# Mutating a minibinder against Spirochaetales RsmD

The target is the 16S rRNA (guanine(966)-N(2))-methyltransferase RsmD from Spirochaetales: MRITGGQYRGRTVFCPKGEIRPAMDRMRTSLFSILGSLDGLSFLDLFSGSGLVAIEAASRGALELDLVEKDFGKKATILRNLSWVEQTARLHMADVRVFLKRAERRWDLIYADPPFPMEGKLEILELVDKKGLLSPGGSLLMHYPGEETYPEKVGALNRYDFRTYGRSHVVFYKTED

The starting binder has 78 residues: MTYTFTVRLPSELVEAKREEGSEEARAADEQIRETLRDLFEVYRELAKDADAPILSIEVKRVDGGRDIELDVRMEIID

Modelled complex:
């Protein structure tokens, strides 16, 4: 997979063995075009896989990356992918819900790419809201299969955009105020 | 309990200009795994009975980019 824009455009991000549905170039390009410049922002990548989306964010100006991935088999590949990224990067080997329950900081941009068959994806949104993990003015994006629906409001999170890429759907939330 | 460690990787592992799926890319991944094996065996033992373990690794470029330093943090909660 190659970075689609920004300072790292054309750089290779390696796919870990066992990753069966990598993010499509068109979806990534579209999402980051919608988001615009990420200069100075903190980025949290939930269910990060290879780290591709986090590195796309860094390429477009994000200064801090936190990646959450529970599969230890991906660790070496992810660390190699992060090794050339100049921005601060942290890999958290953990279940995403465990990580979110223990998190004690905010991020400006949060992206969640849960496995399509995972049950209870709504809990991810609820934890981000309940723990107050999204900075004021920040965005929470979640990728999910088109057969599912997600509410217009989750506590203080309000859906403000929605994009489709075939079966891949992405919902966008911001905090109230 | 929080445990912290620092591990250093040689620059040849971090200057990955190899093709995806190539033998060179797989060899680099294997070398990273080998270098970190003992550390992760320690983590696996500490975490096996833990309720909500987290392993965190901050990746830092050091020595003018010749090496990568990994600041490892293990959070073990019963």
């Amino acid at each position: 997979m190659r970075i689609t824009g920004g300072q790292y455009r054309g750089r290779t991000v390696f796919c870990p063995k066992g990753e069966i549905r990598p993010a499509m170039d068109r979806m990534r390009t579209s999402l980051f075009s919608i988001l615009g410049s990420l200069d100075g922002l903190s980025f949290l990548d939930l269910f990060s896989g290879s780290g591709l989306v986090a590195i796309e964010a860094a390429s477009r100006g994000a200064l801090e990356l936190d990646l959450v991935e529970k599969d230890f088999g991906k660790k070496a590949t992810i660390l190699r992918n992060l090794s050339w990224v100049e921005q601060t990067a942290r890999l958290h080997m953990a279940d995403v819900r465990v990580f979110l329950k223990r998190a004690e900081r905010r991020w400006d941009l949060i992206y969640a790419d849960p496995p399509f068959p995972m049950e209870g994806k709504l809990e991810i949104l609820e934890l981000v809201d309940k723990k107050g993990l999204l900075s004021p003015g920040g965005s929470l994006l979640m990728h999910y299969p088109g057969e599912e629906t997600y509410p217009e409001k989750v506590g203080a999170l309000n859906r403000y955009d929605f994009r489709t890429y075939g079966r891949s759907h992405v919902v966008f939330y911001k905090t109230e105020d | 309990m929080t445990y912290t460690f620092t591990v250093r990787l040689p620059s040849e592992l971090v200057e990955a200009k190899r093709e995806e799926g190539s033998e060179e890319a797989r060899a680099a991944d294997e070398q990273i795994r080998e270098t970190l094996r003992d550390l992760f065996e320690v983590y696996r033992e500490l975490a096996k009975d833990a309720d909500a373990p987290i392993l965190s690794i901050e990746v830092k470029r050091v020595d003018g980019g010749r090496d990568i330093e990994l600041d490892v943090r293990m959070e073990i909660i019963d």

The site includes a target helix carrying F72 to S83, a strand from T88 to M93, a helical patch of V98, F99 and R102, and a loop around F14. The starting binder paired its second strand with the target strand and laid its first helix against the target helix. All structures and binding effects below are model predictions, and none was measured experimentally.

Mutations always refer to the binder, and each variant was built on and compared with the best design so far.

## D29H/S56W

Binder D29 hydrogen-bonded to target T77 and formed a salt bridge with target R80, while binder S56 hydrogen-bonded to target H92. The variant came out far behind in the prediction and could not be placed reliably. Losing the negative charge or crowding the strand with tryptophan could each be responsible.

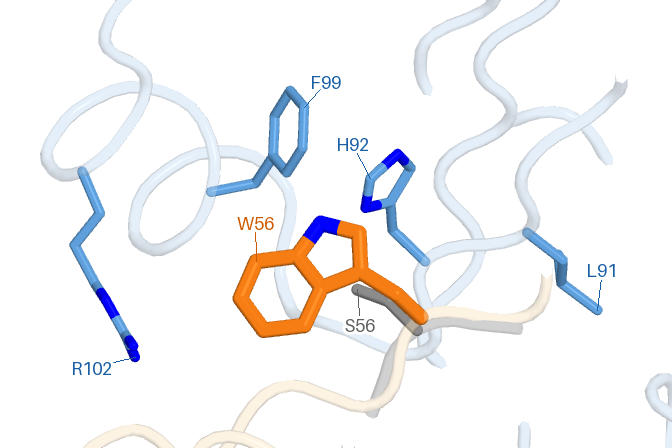
S56W near target L91, H92, F99 and R102, with the old side chain gray, the new one orange and target residues blue. In every panel, a dashed line is a polar contact in that particular model; the text counts only contacts that most of the models share.

## D29W/E75Y

Both acids formed salt bridges, D29 with target R80 and binder E75 with target R102. This pair underperformed in silico. W29 rested against target R80 without the bond to T77, and Y75 only grazed R102. Aromatic rings can stack on arginine, but apparently did not replace the charge pairing.

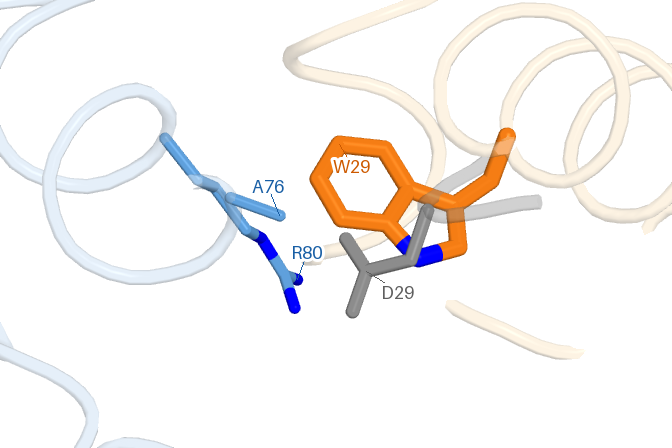
D29W near target A76 and R80, with the old binder overlaid on the new pose.

## E15I/A16V

Neither loop residue had a steady target contact. The variant was a better predicted binder and became the best design so far. I15 packed against target S83 and W84, and V16 against target F14, although binder V14 and R61 lost contacts with target S83. Covering exposed aromatics with branched hydrophobic side chains probably outweighed those losses.

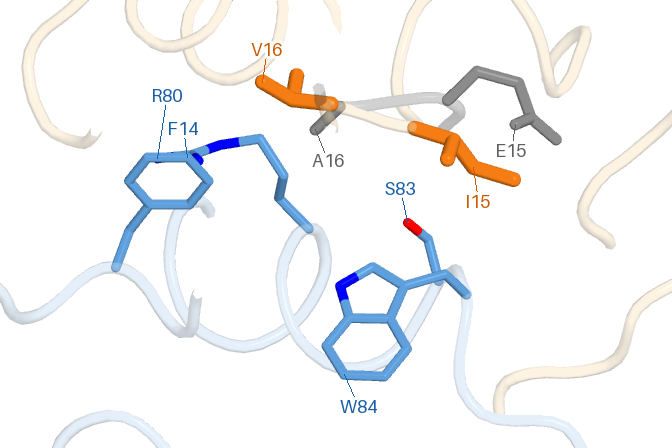
E15I and A16V with target F14, R80, S83 and W84.

## D29L/A52F

D29 touched target A76, T77 and R80, while A52 sat against target V98 and hydrogen-bonded through its backbone to R102. The changes were predicted to be very harmful. Neither new residue kept a steady contact. Leucine resembles aspartate in shape but cannot make its polar bonds, and phenylalanine may not fit the loop.

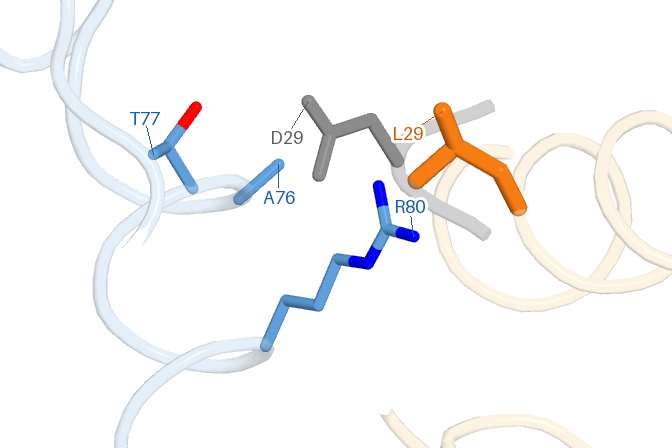
D29L beside target A76, T77 and R80.

## E58D/V59A

E58 formed a salt bridge with target R90, and V59 packed on target L82 while pairing with the A89 backbone. The result was far inferior by the score, with no dependable binding pose. Both replacements are shorter and less inclined to form strands, which may have undermined the pairing.

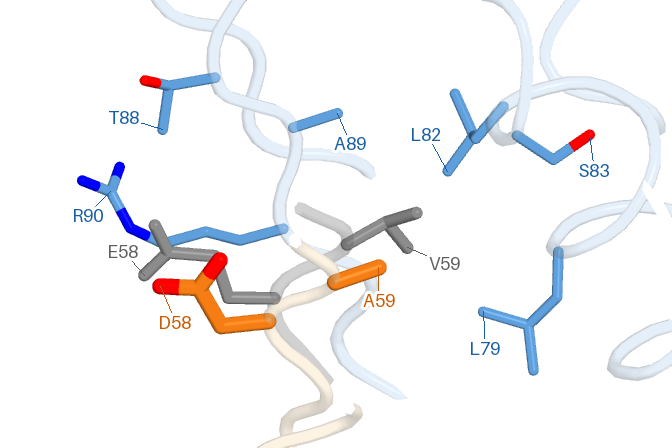
E58D and V59A with target L79, L82, S83, T88, A89 and R90.

## R26E/S56T

R26 had no steady contact, and S56 packed and hydrogen-bonded against target H92. This variant outperformed the best design so far in silico and replaced it, so everything that followed carried E15I/A16V/R26E/S56T. T56 kept both interactions, while E26 just brushed target K17. Threonine retains the hydroxyl and favors strands, and glutamate may suit the basic surroundings, but their contributions were not separated.

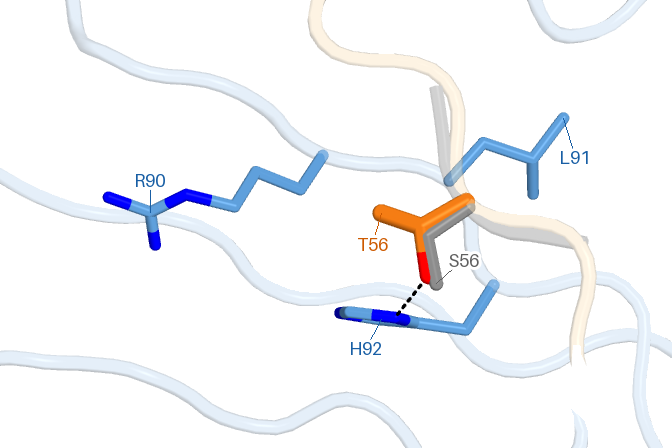
S56T beside target R90, L91 and H92.

## S11A/P53F

S11 made no steady contact, and P53 lightly touched target V98 and R102. The variant was a poorer predicted binder. A11 stayed out of contact and F53 reached target F72, but binder A52 lost its bond to target R102 and binder I54 left target F99. Proline may have held this loop in shape.

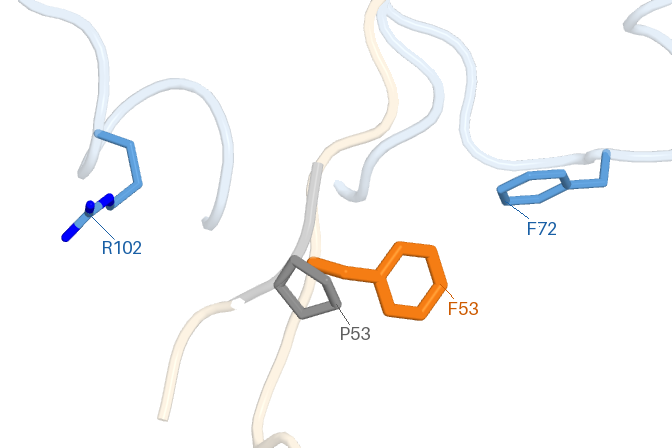
P53F with target F72 and R102.

## E20G/F40Y

E20 lay against target F14, and F40 against target F72. In the prediction, the pair fell well behind. Y40 still reached target F72, but G20 made no steady contact and binder D29 lost target A76 and T77. A more flexible glycine loop might have unsettled the neighboring helix, though the added hydroxyl could also have mattered.

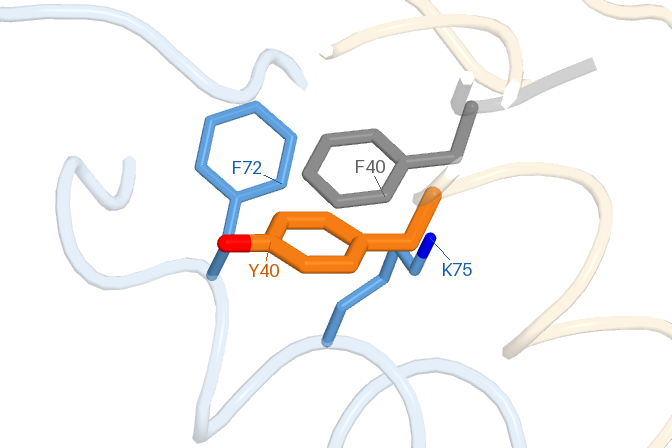
F40Y near target F72 and K75.

## P53F/R73E

P53 grazed target V98 and R102, and R73 grazed target H92. Together these mutations were predicted to be strongly harmful. F53 again reached target F72 while the same neighboring contacts with R102 and F99 vanished, supporting a structural role for proline. E73 had no steady contact, and binder I32 left target L79. The charge reversal may explain the steeper drop.

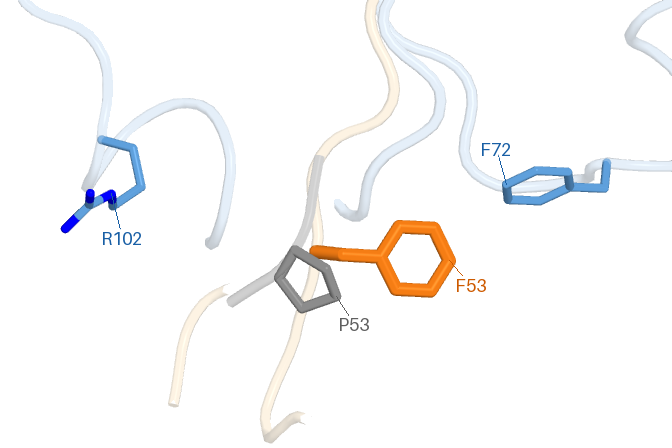
P53F shown against target F72 and R102.

## R33E/Y43V

R33 hardly touched target A76, whereas Y43 packed on target F72. The variant was inferior by the score. E33 gained a salt bridge with target K75, but V43 no longer reached F72. Losing that aromatic contact, with a residue poorly suited to helices, plausibly cost more than the bridge returned.

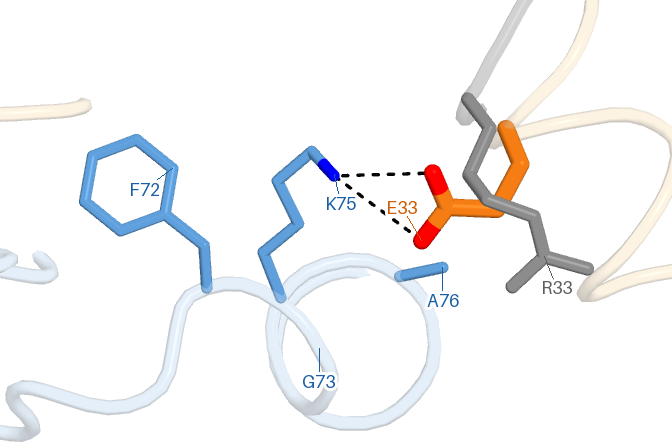
R33E with target F72, G73, K75 and A76.

## I15Y/I57M

I15 covered target S83 and W84, and I57 packed on target K75 and L79 while pairing with the L91 backbone. This combination underperformed in silico. M57 kept the pairing and packed on target L79, L91 and M93, but Y15 had no steady contact. Giving up the W84 patch is a likely cause, though methionine's flexibility may have contributed.

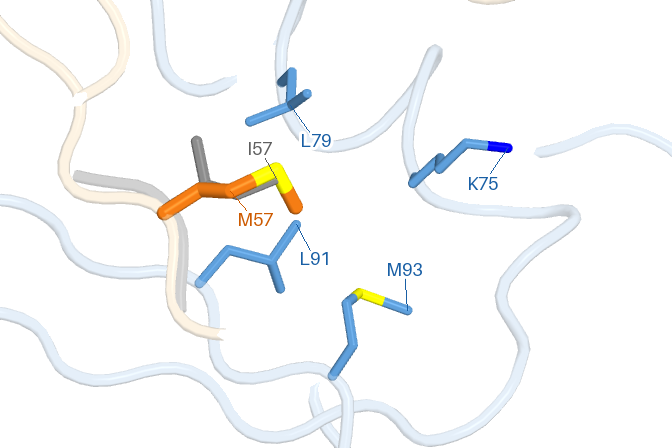
I57M among target K75, L79, L91 and M93.

## E19A/L36Q

Both original contacts were slight, E19 with target F14 and L36 with target K75 and L79. The variant was a much poorer predicted binder. A19 lost contact, Q36 packed on target A76 and L79, and binder D29 came away from target A76 and T77. A polar amide in this greasy spot may have shifted the helix.

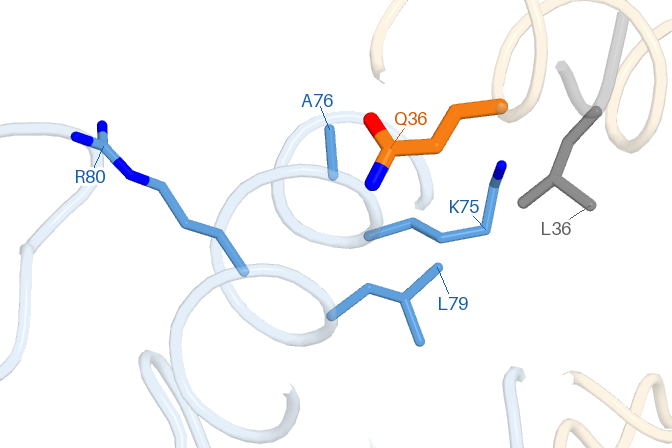
L36Q with target K75, A76, L79 and R80.

## L55T/I77D

L55 packed on target F72 and M93, and binder I77 on target R102. The prediction put this variant behind. T55 kept its backbone bond to target M93 but lost F72, D77 scarcely reached target R102, and binder E75 lost its salt bridge. Hydrophobic reach seems to have mattered more than another acid near arginine.

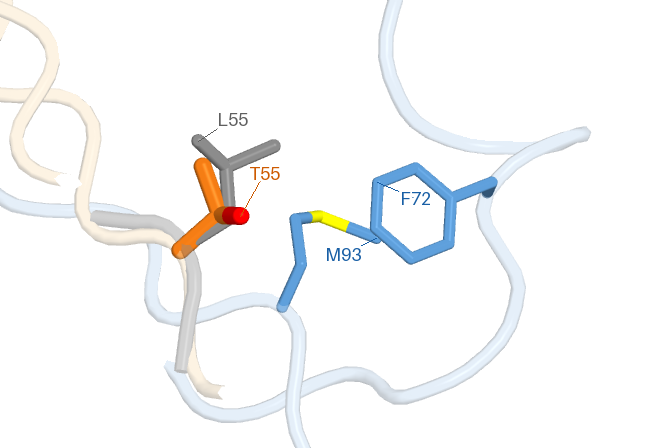
L55T beside target F72 and M93.

## A28F/F40M

A28 just touched target R80, and F40 packed on target F72. The pair was predicted to be harmful. F28 lay against target R80, where binder I32 lost contact, and M40 touched target K75 instead of F72. The new ring may merely have displaced existing packing while an aromatic pairing was lost.

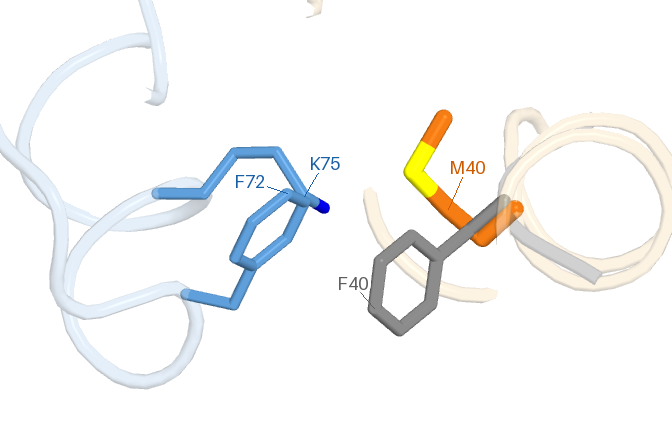
F40M near target F72 and K75.

## D29E/R61W

D29 bonded to target T77 and R80, and R61 lay against target W84. By the score, the variant was greatly inferior. E29 kept the hydrogen bond but lost the salt bridge, while W61 packed on target W84 and E86 and bonded to the V85 backbone. Glutamate may be too long to satisfy both partners, though tryptophan could share the blame.

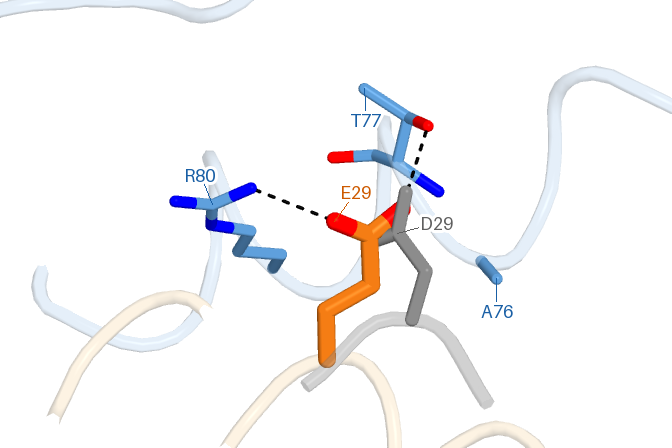
D29E with target A76, T77 and R80.

## V14M/I54Q

Binder V14 grazed target R80 and S83, while I54 nestled among target A94, V98, F99 and R102. This variant came out behind in the prediction. M14 packed on target L79 and S83, but Q54 retained only A94. The largely hydrophobic pocket probably suits a polar amide poorly.

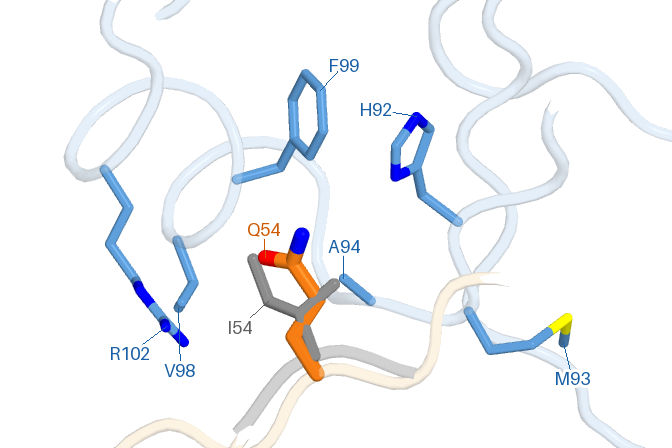
I54Q with target H92, M93, A94, V98, F99 and R102.

## E20R/E26D

E20 packed on target F14, and E26 was marginally in touch with target K17. The variant underperformed badly in silico. D26 gained a salt bridge with target K17, but R20 had no steady contact. As with glycine at position 20, the F14 contact disappeared, although that alone hardly explains so large a drop.

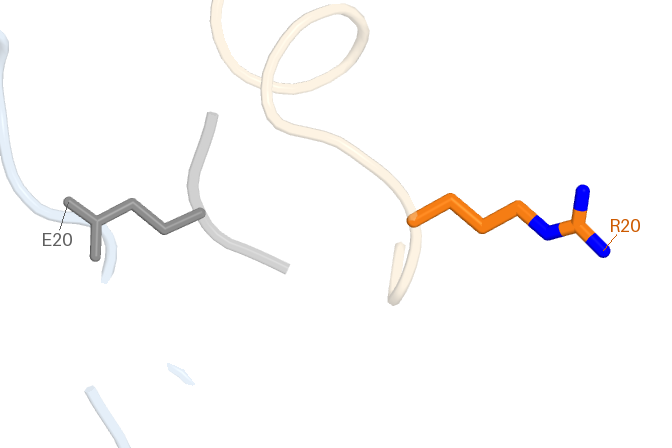
E20R, with the old binder overlaid on the new pose and no target residue near enough to draw.

## E26W/A52I

E26 brushed target K17, and the A52 backbone bonded to target R102. The result was a far poorer predicted binder. W26 only skimmed target R80, I52 skimmed V98 without the R102 bond, and binder D29 lost target A76 and T77. Both larger residues tried at position 52 lost that bond, suggesting limited room.

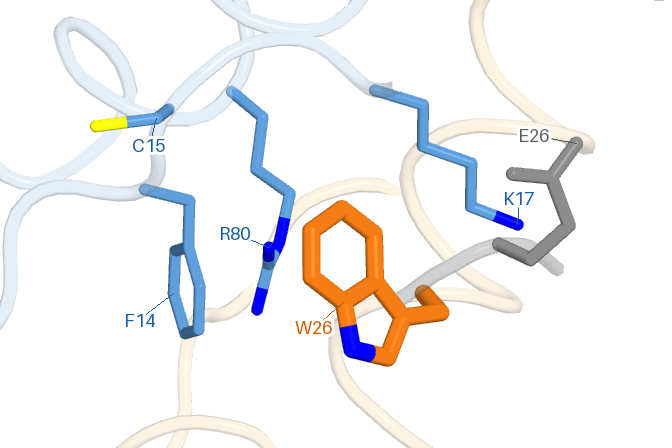
E26W with target F14, C15, K17 and R80.

## What this target wants from a binder

The best design overall was E15I/A16V/R26E/S56T, a far better predicted binder than the start, with a confidently modelled interface: MTYTFTVRLPSELVIVKREEGSEEAEAADEQIRETLRDLFEVYRELAKDADAPILTIEVKRVDGGRDIELDVRMEIID

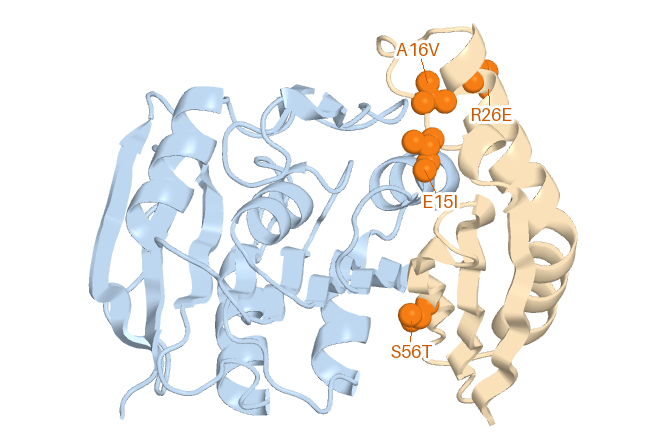
The final complex, with the target pale blue, the binder pale orange and side chains changed from the start as orange spheres.

Because mutations came in pairs, preferences at single positions remain inferences. The predictions favor a binder strand whose L55, I57 and V59 pair with the backbone of target M93, L91 and A89. Along it, they favor a branched hydrophobe at 54 for the target's V98/F99 pocket, a small hydroxyl at 56 for target H92, and glutamate at 58 for target R90.

On the binder helix, they favor aspartate at 29 for target T77 and R80, hydrophobes at 32 and 36, and aromatics at 40 and 43 for target F72. In the loop, I15, V16 and E20 cover target W84 and F14. Binder A52, P53, E75 and I77 appear to maintain the contacts around target R102.

The predictions argue against replacing D29, enlarging A52, removing P53, shortening the strand's side chains or making hydrophobic contacts polar. New salt bridges and aromatic contacts did not rescue variants that gave up established interactions.